A lone tyrosine is the only aromatic residue at this largely helical site on the regulatory protein of the superoxide response regulon from Enterobacterales. The binder was an antibody Fv, numbered sequentially along each chain. Structures and binding effects were all computed, and none was measured.

Target: MAHQEIIATLIQWIDEHIDQPLNIDMVAKKSGYSKWYLQRMFRSVTRQALGEYIRLRRLALAAEALRTTQKPIFDIAMDHGYISQQTFSRVFRREYARTPTDYRQHV

Starting Fv: VH: EVQLQQSGAELVKPGASVKLSCTASGFSLYDLVIHWVKQRPEQGLEWIGRIFPLVGFERYDPKFQGKATITADTSSNSAYLQVSSLTSEDTAVYYCARSWSERSRLDYWGQGTSVTVSS VL: DIQMTQTTSSLSASLGDRVTISCRASQDIKNKVNWYQQKPDGTVKLLIYYTSTLQSGVPSRFSGSGSGTDYSLTISNLEQEDVATYFCQQRYNEPLTFGGGTKLEIK

Modelled complex:
């Protein structure tokens, strides 16, 4: 399927670059589609907004690293494209209702 | 913890079908890719195919087209591999493994399910 | 299909040794190589991805290198727990393909 393949390829590219700051403009430029068309296509295939997908995927990878490794919180934040541990902790708490430290200790 | 738990060993007759399961814990398989890999006795690993539920399609190595069927059930957080028209060449250990995208690394593997095809 | 060749099917080495396992692709795969360890009990683990990036939790005595068609896995300071079969795998194109494996034993 043309749209499903396009979106699967895009998700692979996002996965390969998730450790860097990403925004929808960068993803659209890589895809060769307009920002509006790409977002519509992505929602049609996945039932999710592209921007929300990127944000949640980044947090899911970080949450898993917290659960499955002993890597310092600072390193996990940097590995996942956050500019600081403080920013990571704030965003993580908003989504997971716990700080990264708390989450790791209670899993 | 992140785990893929596979169903138990199978002893099956030639010509039959078998359906193997792979249940994820510690993550949701819906937005991840589940791969199936075959290993015949004393041989290497063969990629069978994968399913990406979020995107809603699956792909197979041409060698397994028509032989293998991969499905997923997000309500049970499980993926399945059905192998049909079994012959002695289907005697193998079958692994499920996950990745974050279709051609990414296989970062967690199930323990494998042994399938023996005998008369 | 891209063929991955590990010409050495088995290796025997002593504790403390440095061993190198080679893998050759039938075409340039742009460093998209992963390495896996399969223990005698059948357990499979990812060691290295994208040629040289160490998976979380893998000892630093494992390393990877290569480019183009030629890739290698190096284990320094060999330990008893390293008894296993090692597989390279290309992730450049589907179907994903593995090398035939190199079985490492301690003599």
């Amino acid at each position: 399927m043309a749209h499903q393949e396009i979106i699967a390829t895009l998700i692979q590219w996002i996965d390969e670059h998730i450790d860097q700051p990403l925004n929808i403009d960068m993803v659209a430029k890589k895809s060769g589609y307009s920002k509006w068309y790409l977002q519509r296509m992505f929602r049609s295939v996945t039932r999710q907004a592209l921007g929300e997908y990127i944000r949640l995927r980044r947090l899911a990878l970080a949450a898993e690293a917290l659960r499955t490794t002993q890597k310092p919180i600072f390193d996990i934040a940097m590995d996942h494209g956050y500019i600081s541990q403080q920013t990571f902790s704030r965003v993580f708490r908003r989504e997971y209702a716990r700080t990264p430290t708390d989450y790791r200790q209670h899993v | 913890e992140v785990q893929l738990q596979q169903s138990g060993a199978e002893l099956v007759k030639p010509g039959a079908s078998v359906k193997l399961s792979c249940t994820a814990s510690g993550f949701s398989l819906y937005d991840l890719v589940i791969h199936w890999v075959k290993q015949r006795p004393e041989q290497g690993l063969e990629w069978i195919g994968r399913i990406f539920p979020l995107v809603g399609f699956e792909r197979y190595d041409p060698k397994f087209q028509g032989k293998a069927t991969i499905t997923a059930d997000t309500s049970s957080n499980s993926a399945y591999l059905q192998v049909s028209s079994l012959t002695s060449e289907d005697t193998a250990v079958y692994y499920c493994a996950r990745s974050w995208s279709e051609r990414s690394r296989l970062d967690y593997w199930g323990q494998g399910t042994s399938v023996t095809v005998s008369s | 299909d891209i063929q991955m060749t590990q010409t050495t099917s088995s290796l025997s080495a002593s504790l403390g040794d440095r061993v190198t396992i080679s893998c050759r692709a039938s075409q340039d795969i742009k460093n998209k190589v992963n390495w896996y360890q399969q223990k005698p009990d059948g357990t499979v683990k990812l060691l290295i991805y994208y040629t040289s990036t160490l998976q979380s939790g893998v000892p630093s005595r494992f390393s990877g290198s290569g480019s183009g068609t030629d890739y290698s896995l190096t284990i320094s300071n060999l330990e008893q727990e390293d008894v296993a079969t090692y597989f390279c795998q290309q992730r450049y194109n589907e179907p994903l393909t593995f090398g035939g494996g190199t079985k490492l034993e301690i003599k």

Binder residues are marked VH or VL; unmarked ones belong to the target. The parent is the best design so far.

## Round 1

Valine went in place of VH Ser104, which hydrogen-bonded to Asp15, and serine in place of VH Asp107, which sat near the like-charged Glu64. The variant's engagement with the target likely faded sharply, and no reliable pose emerged. Losing the hydroxyl may have outweighed any relief from repulsion, but neither mutation was tested alone.

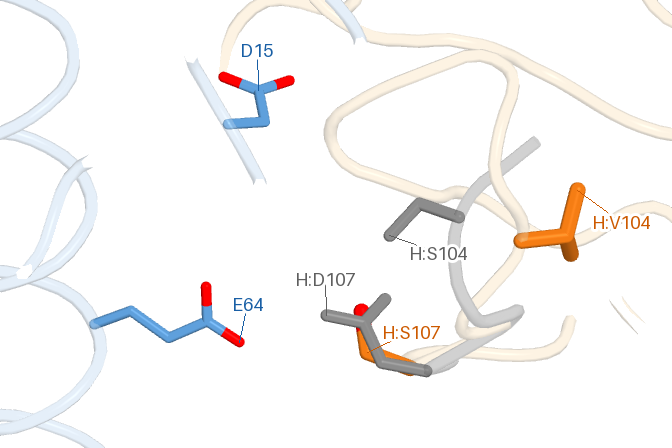
VH Val104 and Ser107 near Asp15 and Glu64, with old side chains gray, new ones orange and target residues blue. The close-ups each come from a single predicted structure, whose polar contacts are dashed; the text follows the consensus of the predictions, so the two can differ.

## Round 2

Leucine went in place of VH Phe57, which lay against Glu5 and Ala8, and asparagine in place of VL Lys32, a salt-bridge partner of Glu16. The predicted effect on binding was neutral, so the parent stayed. VH Leu57 touched Gln4 and Glu5, VH Val55 stopped packing on Gln4, and VL Asn32 made no lasting contact. That salt bridge seemed dispensable.

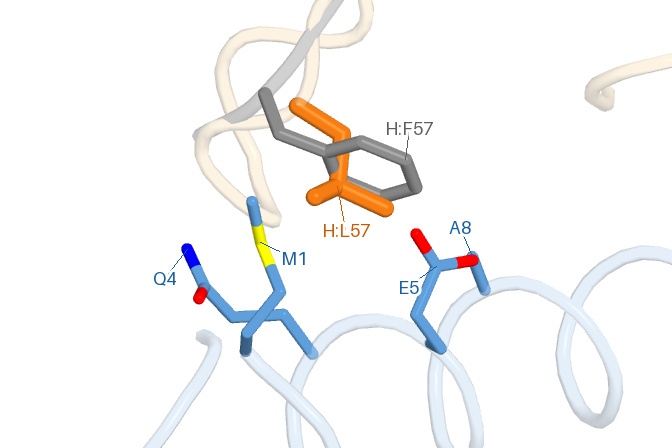
Leucine in place of VH Phe57, with Gln4, Glu5 and Ala8.

## Round 3

Leucine went in place of VH Phe52, which rested on Ile11. The modelled complex appeared far less stable than the parent's and had no dependable pose. Leucine is also hydrophobic, so the ring's size and flat shape probably mattered.

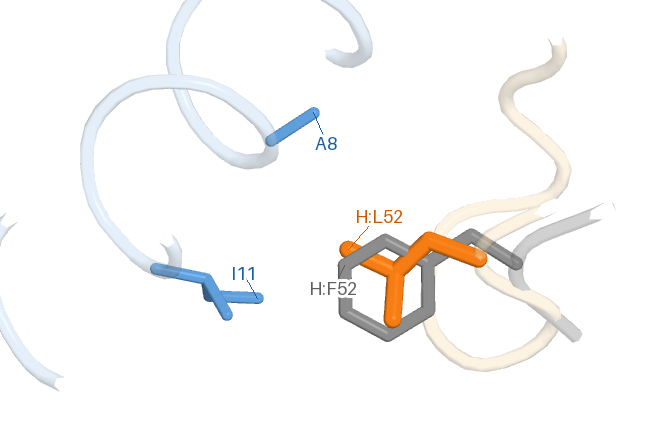
Leucine in place of VH Phe52, with Ala8 and Ile11.

## Round 4

Leucine went in place of VH Arg103, which packed and made a backbone hydrogen bond at Gln12, and lysine in place of VH Ser104, Asp15's partner. Predicted engagement faded steeply, leaving the pose uncertain. As in round 1, the serine was gone, hinting that a small hydroxyl suited this spot.

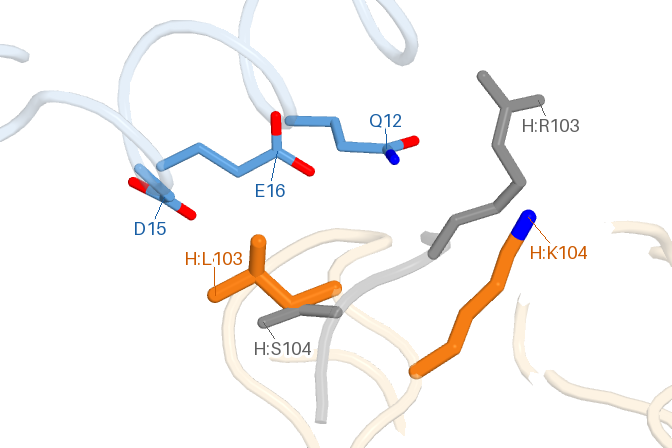
VH Leu103 and Lys104, with Gln12, Asp15 and Glu16.

## Round 5

Tyrosine went in place of VH Phe57, over Glu5 and Ala8. The computed effect was neutral, and the mutation was not kept. The new ring covered the same residues, and its hydroxyl apparently added little.

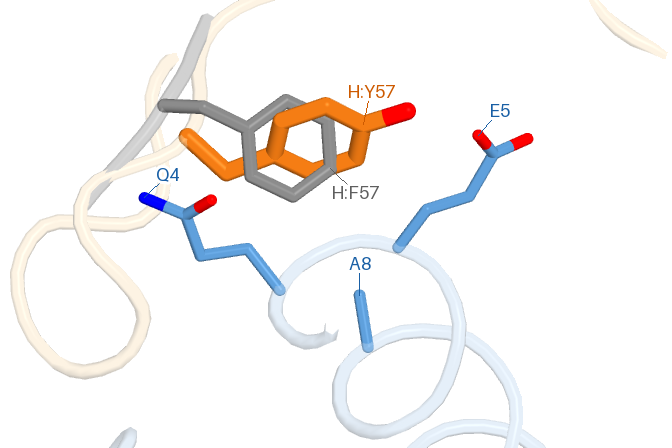
Tyrosine in place of VH Phe57, with Gln4, Glu5 and Ala8.

## Round 6

Leucine went in place of VH Phe52, on Ile11, and serine in place of VH Arg103, at Gln12. The predicted complex looked much less stable, with no settled pose. The leucine had done this alone, so little could be learned about the serine.

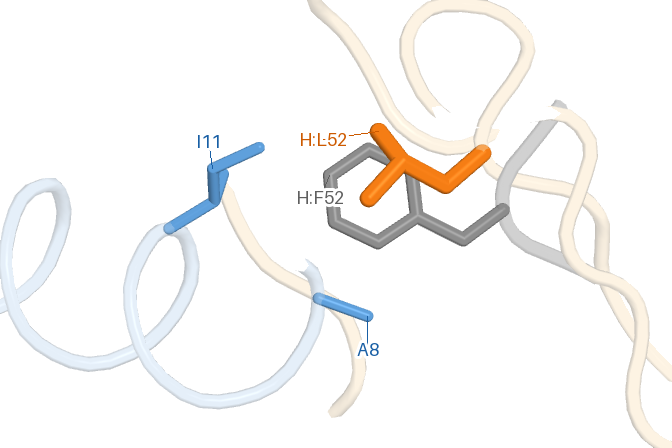
Leucine in place of VH Phe52, with Ala8 and Ile11.

## Round 7

Tryptophan went in place of VH Leu32, which had no consistent target contact, and arginine in place of VH Glu102, which lay against Ala8. Modelled engagement fell away badly, and the Fv could not be placed confidently. Either larger side chain might have crowded the loops.

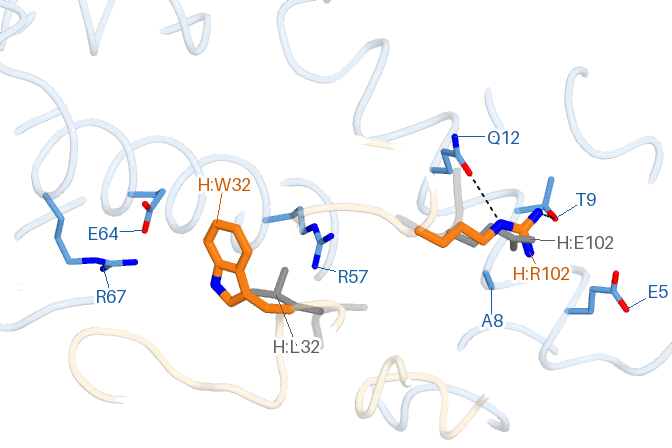
VH Trp32 and Arg102, with Ala8, Gln12, Arg57 and Glu64 among the target residues.

## Round 8

Methionine went in place of VH Leu54, which packed against Thr46 and Tyr53, and tyrosine in place of VH Trp100, which covered Arg57, Ala60 and Leu61 and bonded to Arg57 through the backbone. The effect was a large reduction in predicted binding, without a trustworthy pose. A smaller ring or a more flexible chain could each have loosened the fit.

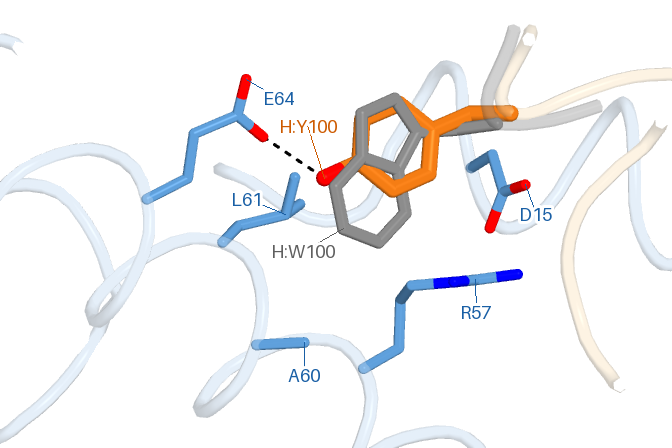
Tyrosine in place of VH Trp100, with Arg57, Ala60, Leu61 and Glu64.

## Round 9

Lysine went in place of VH Arg103, at Gln12. The modelled complex appeared about as stable as the parent, which was retained. The packing went but the backbone hydrogen bond survived, suggesting that the main chain did the useful work.

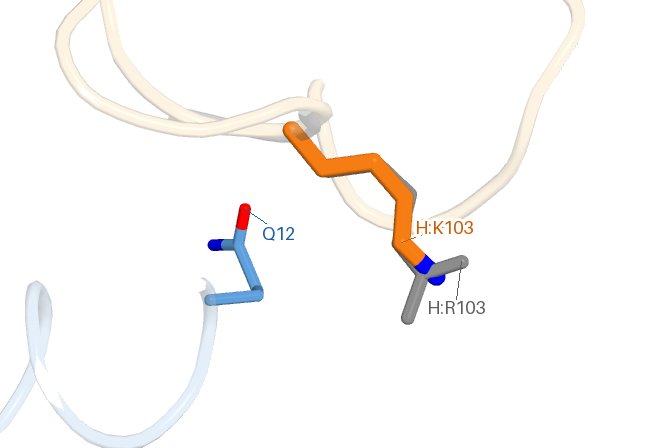
Lysine in place of VH Arg103, beside Gln12.

## Round 10

Arginine went in place of VH Tyr30, which only grazed Thr46. Predicted engagement intensified, and this became the parent. VH Arg30 hydrogen-bonded to the backbone of Thr46, plausibly because its long, flexible donor could reach a carbonyl there. VL Ser56 also gained a bond to Thr68, while VH Asp31 lost its bond to Arg57, VH Trp100 left Leu61 and VH Glu102 left Ala8.

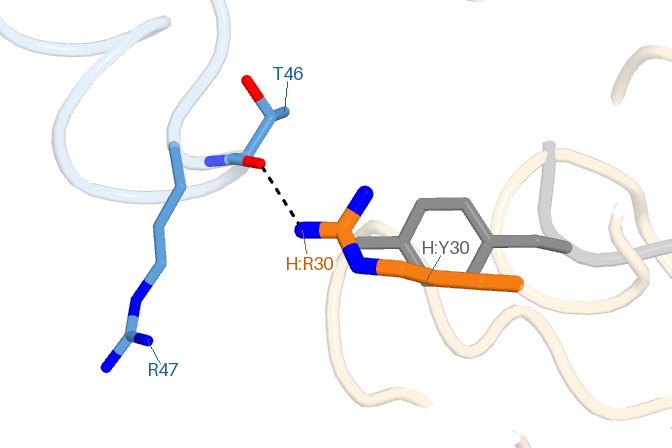
Arginine in place of VH Tyr30, with Thr46 and Arg47.

## Round 11

Leucine went in place of VH Phe52, on Ile11, in the new parent. Computed binding dropped heavily, and no clear pose was found. VH Arg30 evidently could not compensate for the missing ring.

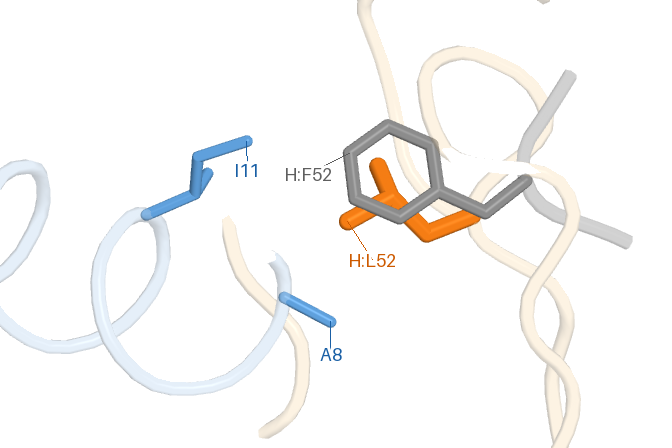
Leucine in place of VH Phe52, with Ala8 and Ile11.

## Round 12

Asparagine went in place of both VH Arg103, backbone-bonded to Gln12, and VL Glu94, which had no steady contact. The predicted complex appeared more stable, and both mutations were carried forward.

VH Asn103 merely brushed Gln12, and VL Asn94 still made no regular contact. VH Asp31 regained its bond to Arg57, and VH Phe57 packed on Gln4 and Ala8. Meanwhile VH Val55 lost its bond to Gln4, and VH Ser101 its bond to Gln12 and packing on Asp15. These mixed shifts did not clearly explain the gain.

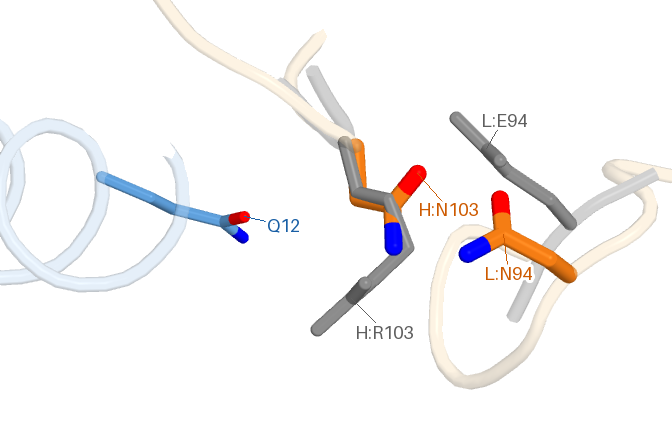
VH Asn103 and VL Asn94, with Gln12.

## Round 13

Alanine went in place of both VH Leu54, on Thr46 and Tyr53, and VH Val55, on Ile7 and Val45. Engagement likely weakened greatly, and the model gave no firm pose. Methyl groups were probably too short to cover this hydrophobic patch.

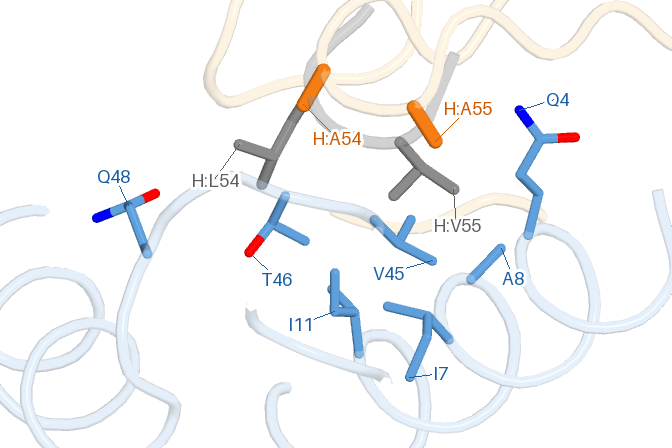
VH Ala54 and Ala55 laid onto the parent's pose, with Ile7, Val45 and Thr46.

## Round 14

Lysine went in place of VH Ser101, which packed against Ile11 and Gln12 and hydrogen-bonded to Asp15. The effect was a severe reduction in predicted binding, with the pose unresolved. A nearby aspartate can make lysine tempting, but there was probably no room for it.

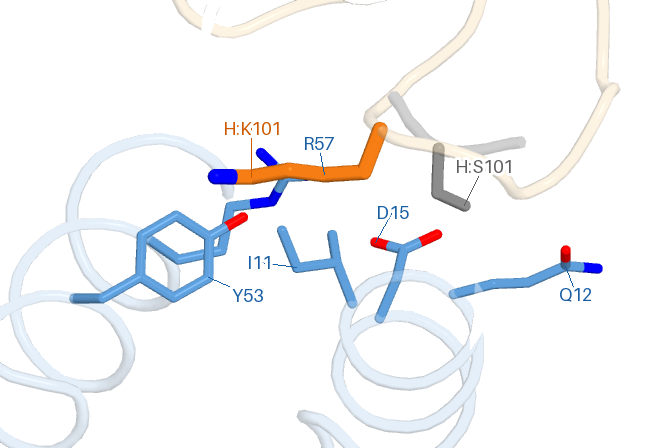
VH Lys101 laid onto the parent's pose, with Ile11, Gln12, Asp15, Tyr53 and Arg57.

## Round 15

Serine went in place of VH Phe52, now on Ala8 and Ile11, and asparagine in place of VL Ser56, which skimmed Thr68 and Thr69. The modelled complex appeared less stable. VL Asn56 packed on Thr69, but VH Ser52 lost steady contact and VH Trp100 came off Glu64. The missing ring was the likely cause, though the contacts did not explain why this pair cost less than leucine had.

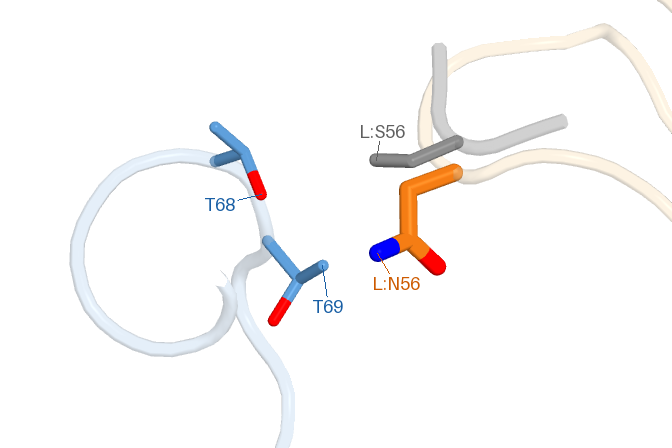
Asparagine in place of VL Ser56, with Thr68 and Thr69.

## Round 16

Glutamine went in place of VH Gly56 and threonine in place of VH Glu102, which made backbone hydrogen bonds to Gln4 and Gln12 respectively. Predicted engagement faded. VH Thr102 still bonded to Gln12, but VH Gln56 hardly reached Gln4, so that lost bond may have been the cost.

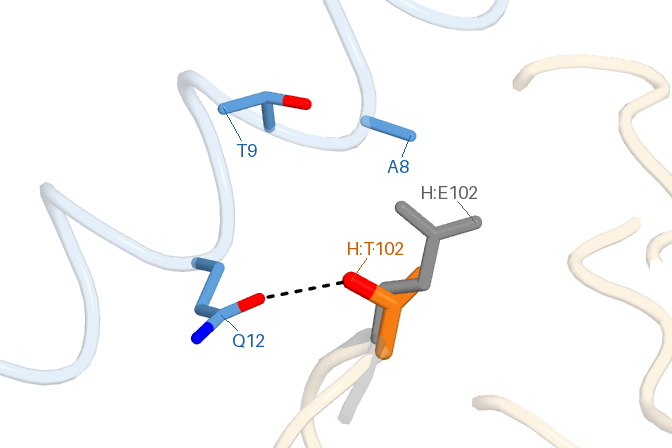
Threonine in place of VH Glu102, with Ala8, Thr9 and Gln12.

## Round 17

Asparagine went in place of VH Gly56, bonded to Gln4, and isoleucine in place of VH Glu102, bonded to Gln12. The predicted effect was an improvement, giving a new parent. VH Asn56 kept the backbone bond, VH Ile102 packed against Ala8, and VH Arg30 added a bond to Gln48. Asparagine tolerates glycine-like backbone angles better than most residues, and isoleucine suits a methyl surface, so either could have helped.

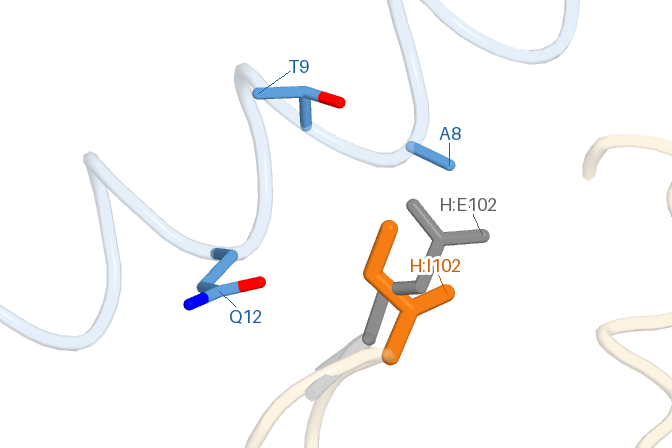
Isoleucine in place of VH Glu102, with Ala8, Thr9 and Gln12.

## Round 18

Leucine went in place of VH Phe52, over Ala8 and Ile11. The computed complex appeared far less stable and lacked a convincing pose. Even with VH Ile102 on Ala8, the ring seemed necessary.

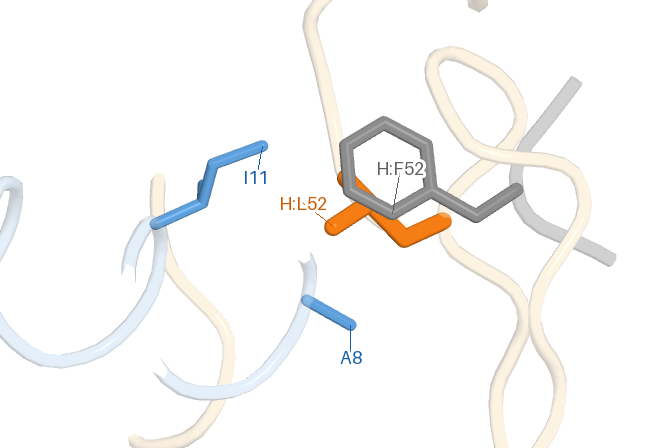
Leucine in place of VH Phe52, with Ala8 and Ile11.

## The best design

Round 17 gave the best design, carrying VH Arg30, Asn56, Ile102 and Asn103 plus VL Asn94. Its modelled interface was confident, and its predicted binding was far better than the starting Fv's.

Final Fv: VH: EVQLQQSGAELVKPGASVKLSCTASGFSLRDLVIHWVKQRPEQGLEWIGRIFPLVNFERYDPKFQGKATITADTSSNSAYLQVSSLTSEDTAVYYCARSWSINSRLDYWGQGTSVTVSS VL: DIQMTQTTSSLSASLGDRVTISCRASQDIKNKVNWYQQKPDGTVKLLIYYTSTLQSGVPSRFSGSGSGTDYSLTISNLEQEDVATYFCQQRYNNPLTFGGGTKLEIK

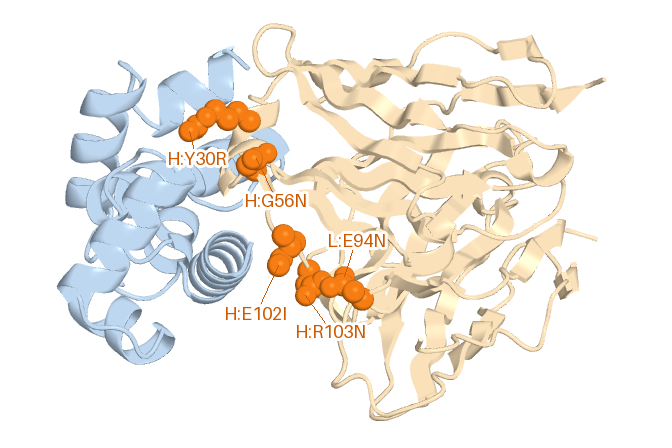
The final complex, with the target pale blue, the binder pale orange and mutated side chains as orange spheres.

## What the target wants

The predictions favored phenylalanine at VH 52 over Ala8 and Ile11, and a small serine at VH 101 near Gln12 and Asp15. They also favored arginine at VH 30, donating hydrogen bonds to Thr46 and Gln48.

Paired mutations gave weaker support for VH Leu54 and Val55 on the Ile7, Val45, Thr46 and Tyr53 patch, VH Trp100 across Arg57 to Glu64, and a small hydroxyl at VH 104. The same caveat applied to isoleucine at VH 102 and to a VH 56 residue that preserved the backbone bond to Gln4. VH 57 and VH 103 were more forgiving, and the salt bridges from VH Arg59 to Glu5 and VH Arg98 to Glu64 went untested.

The predictions argued against replacing the ring at VH 52 with leucine or serine, trimming the hydrophobic tip of CDR-H2, and putting lysine into CDR-H3 just because Asp15 lay nearby.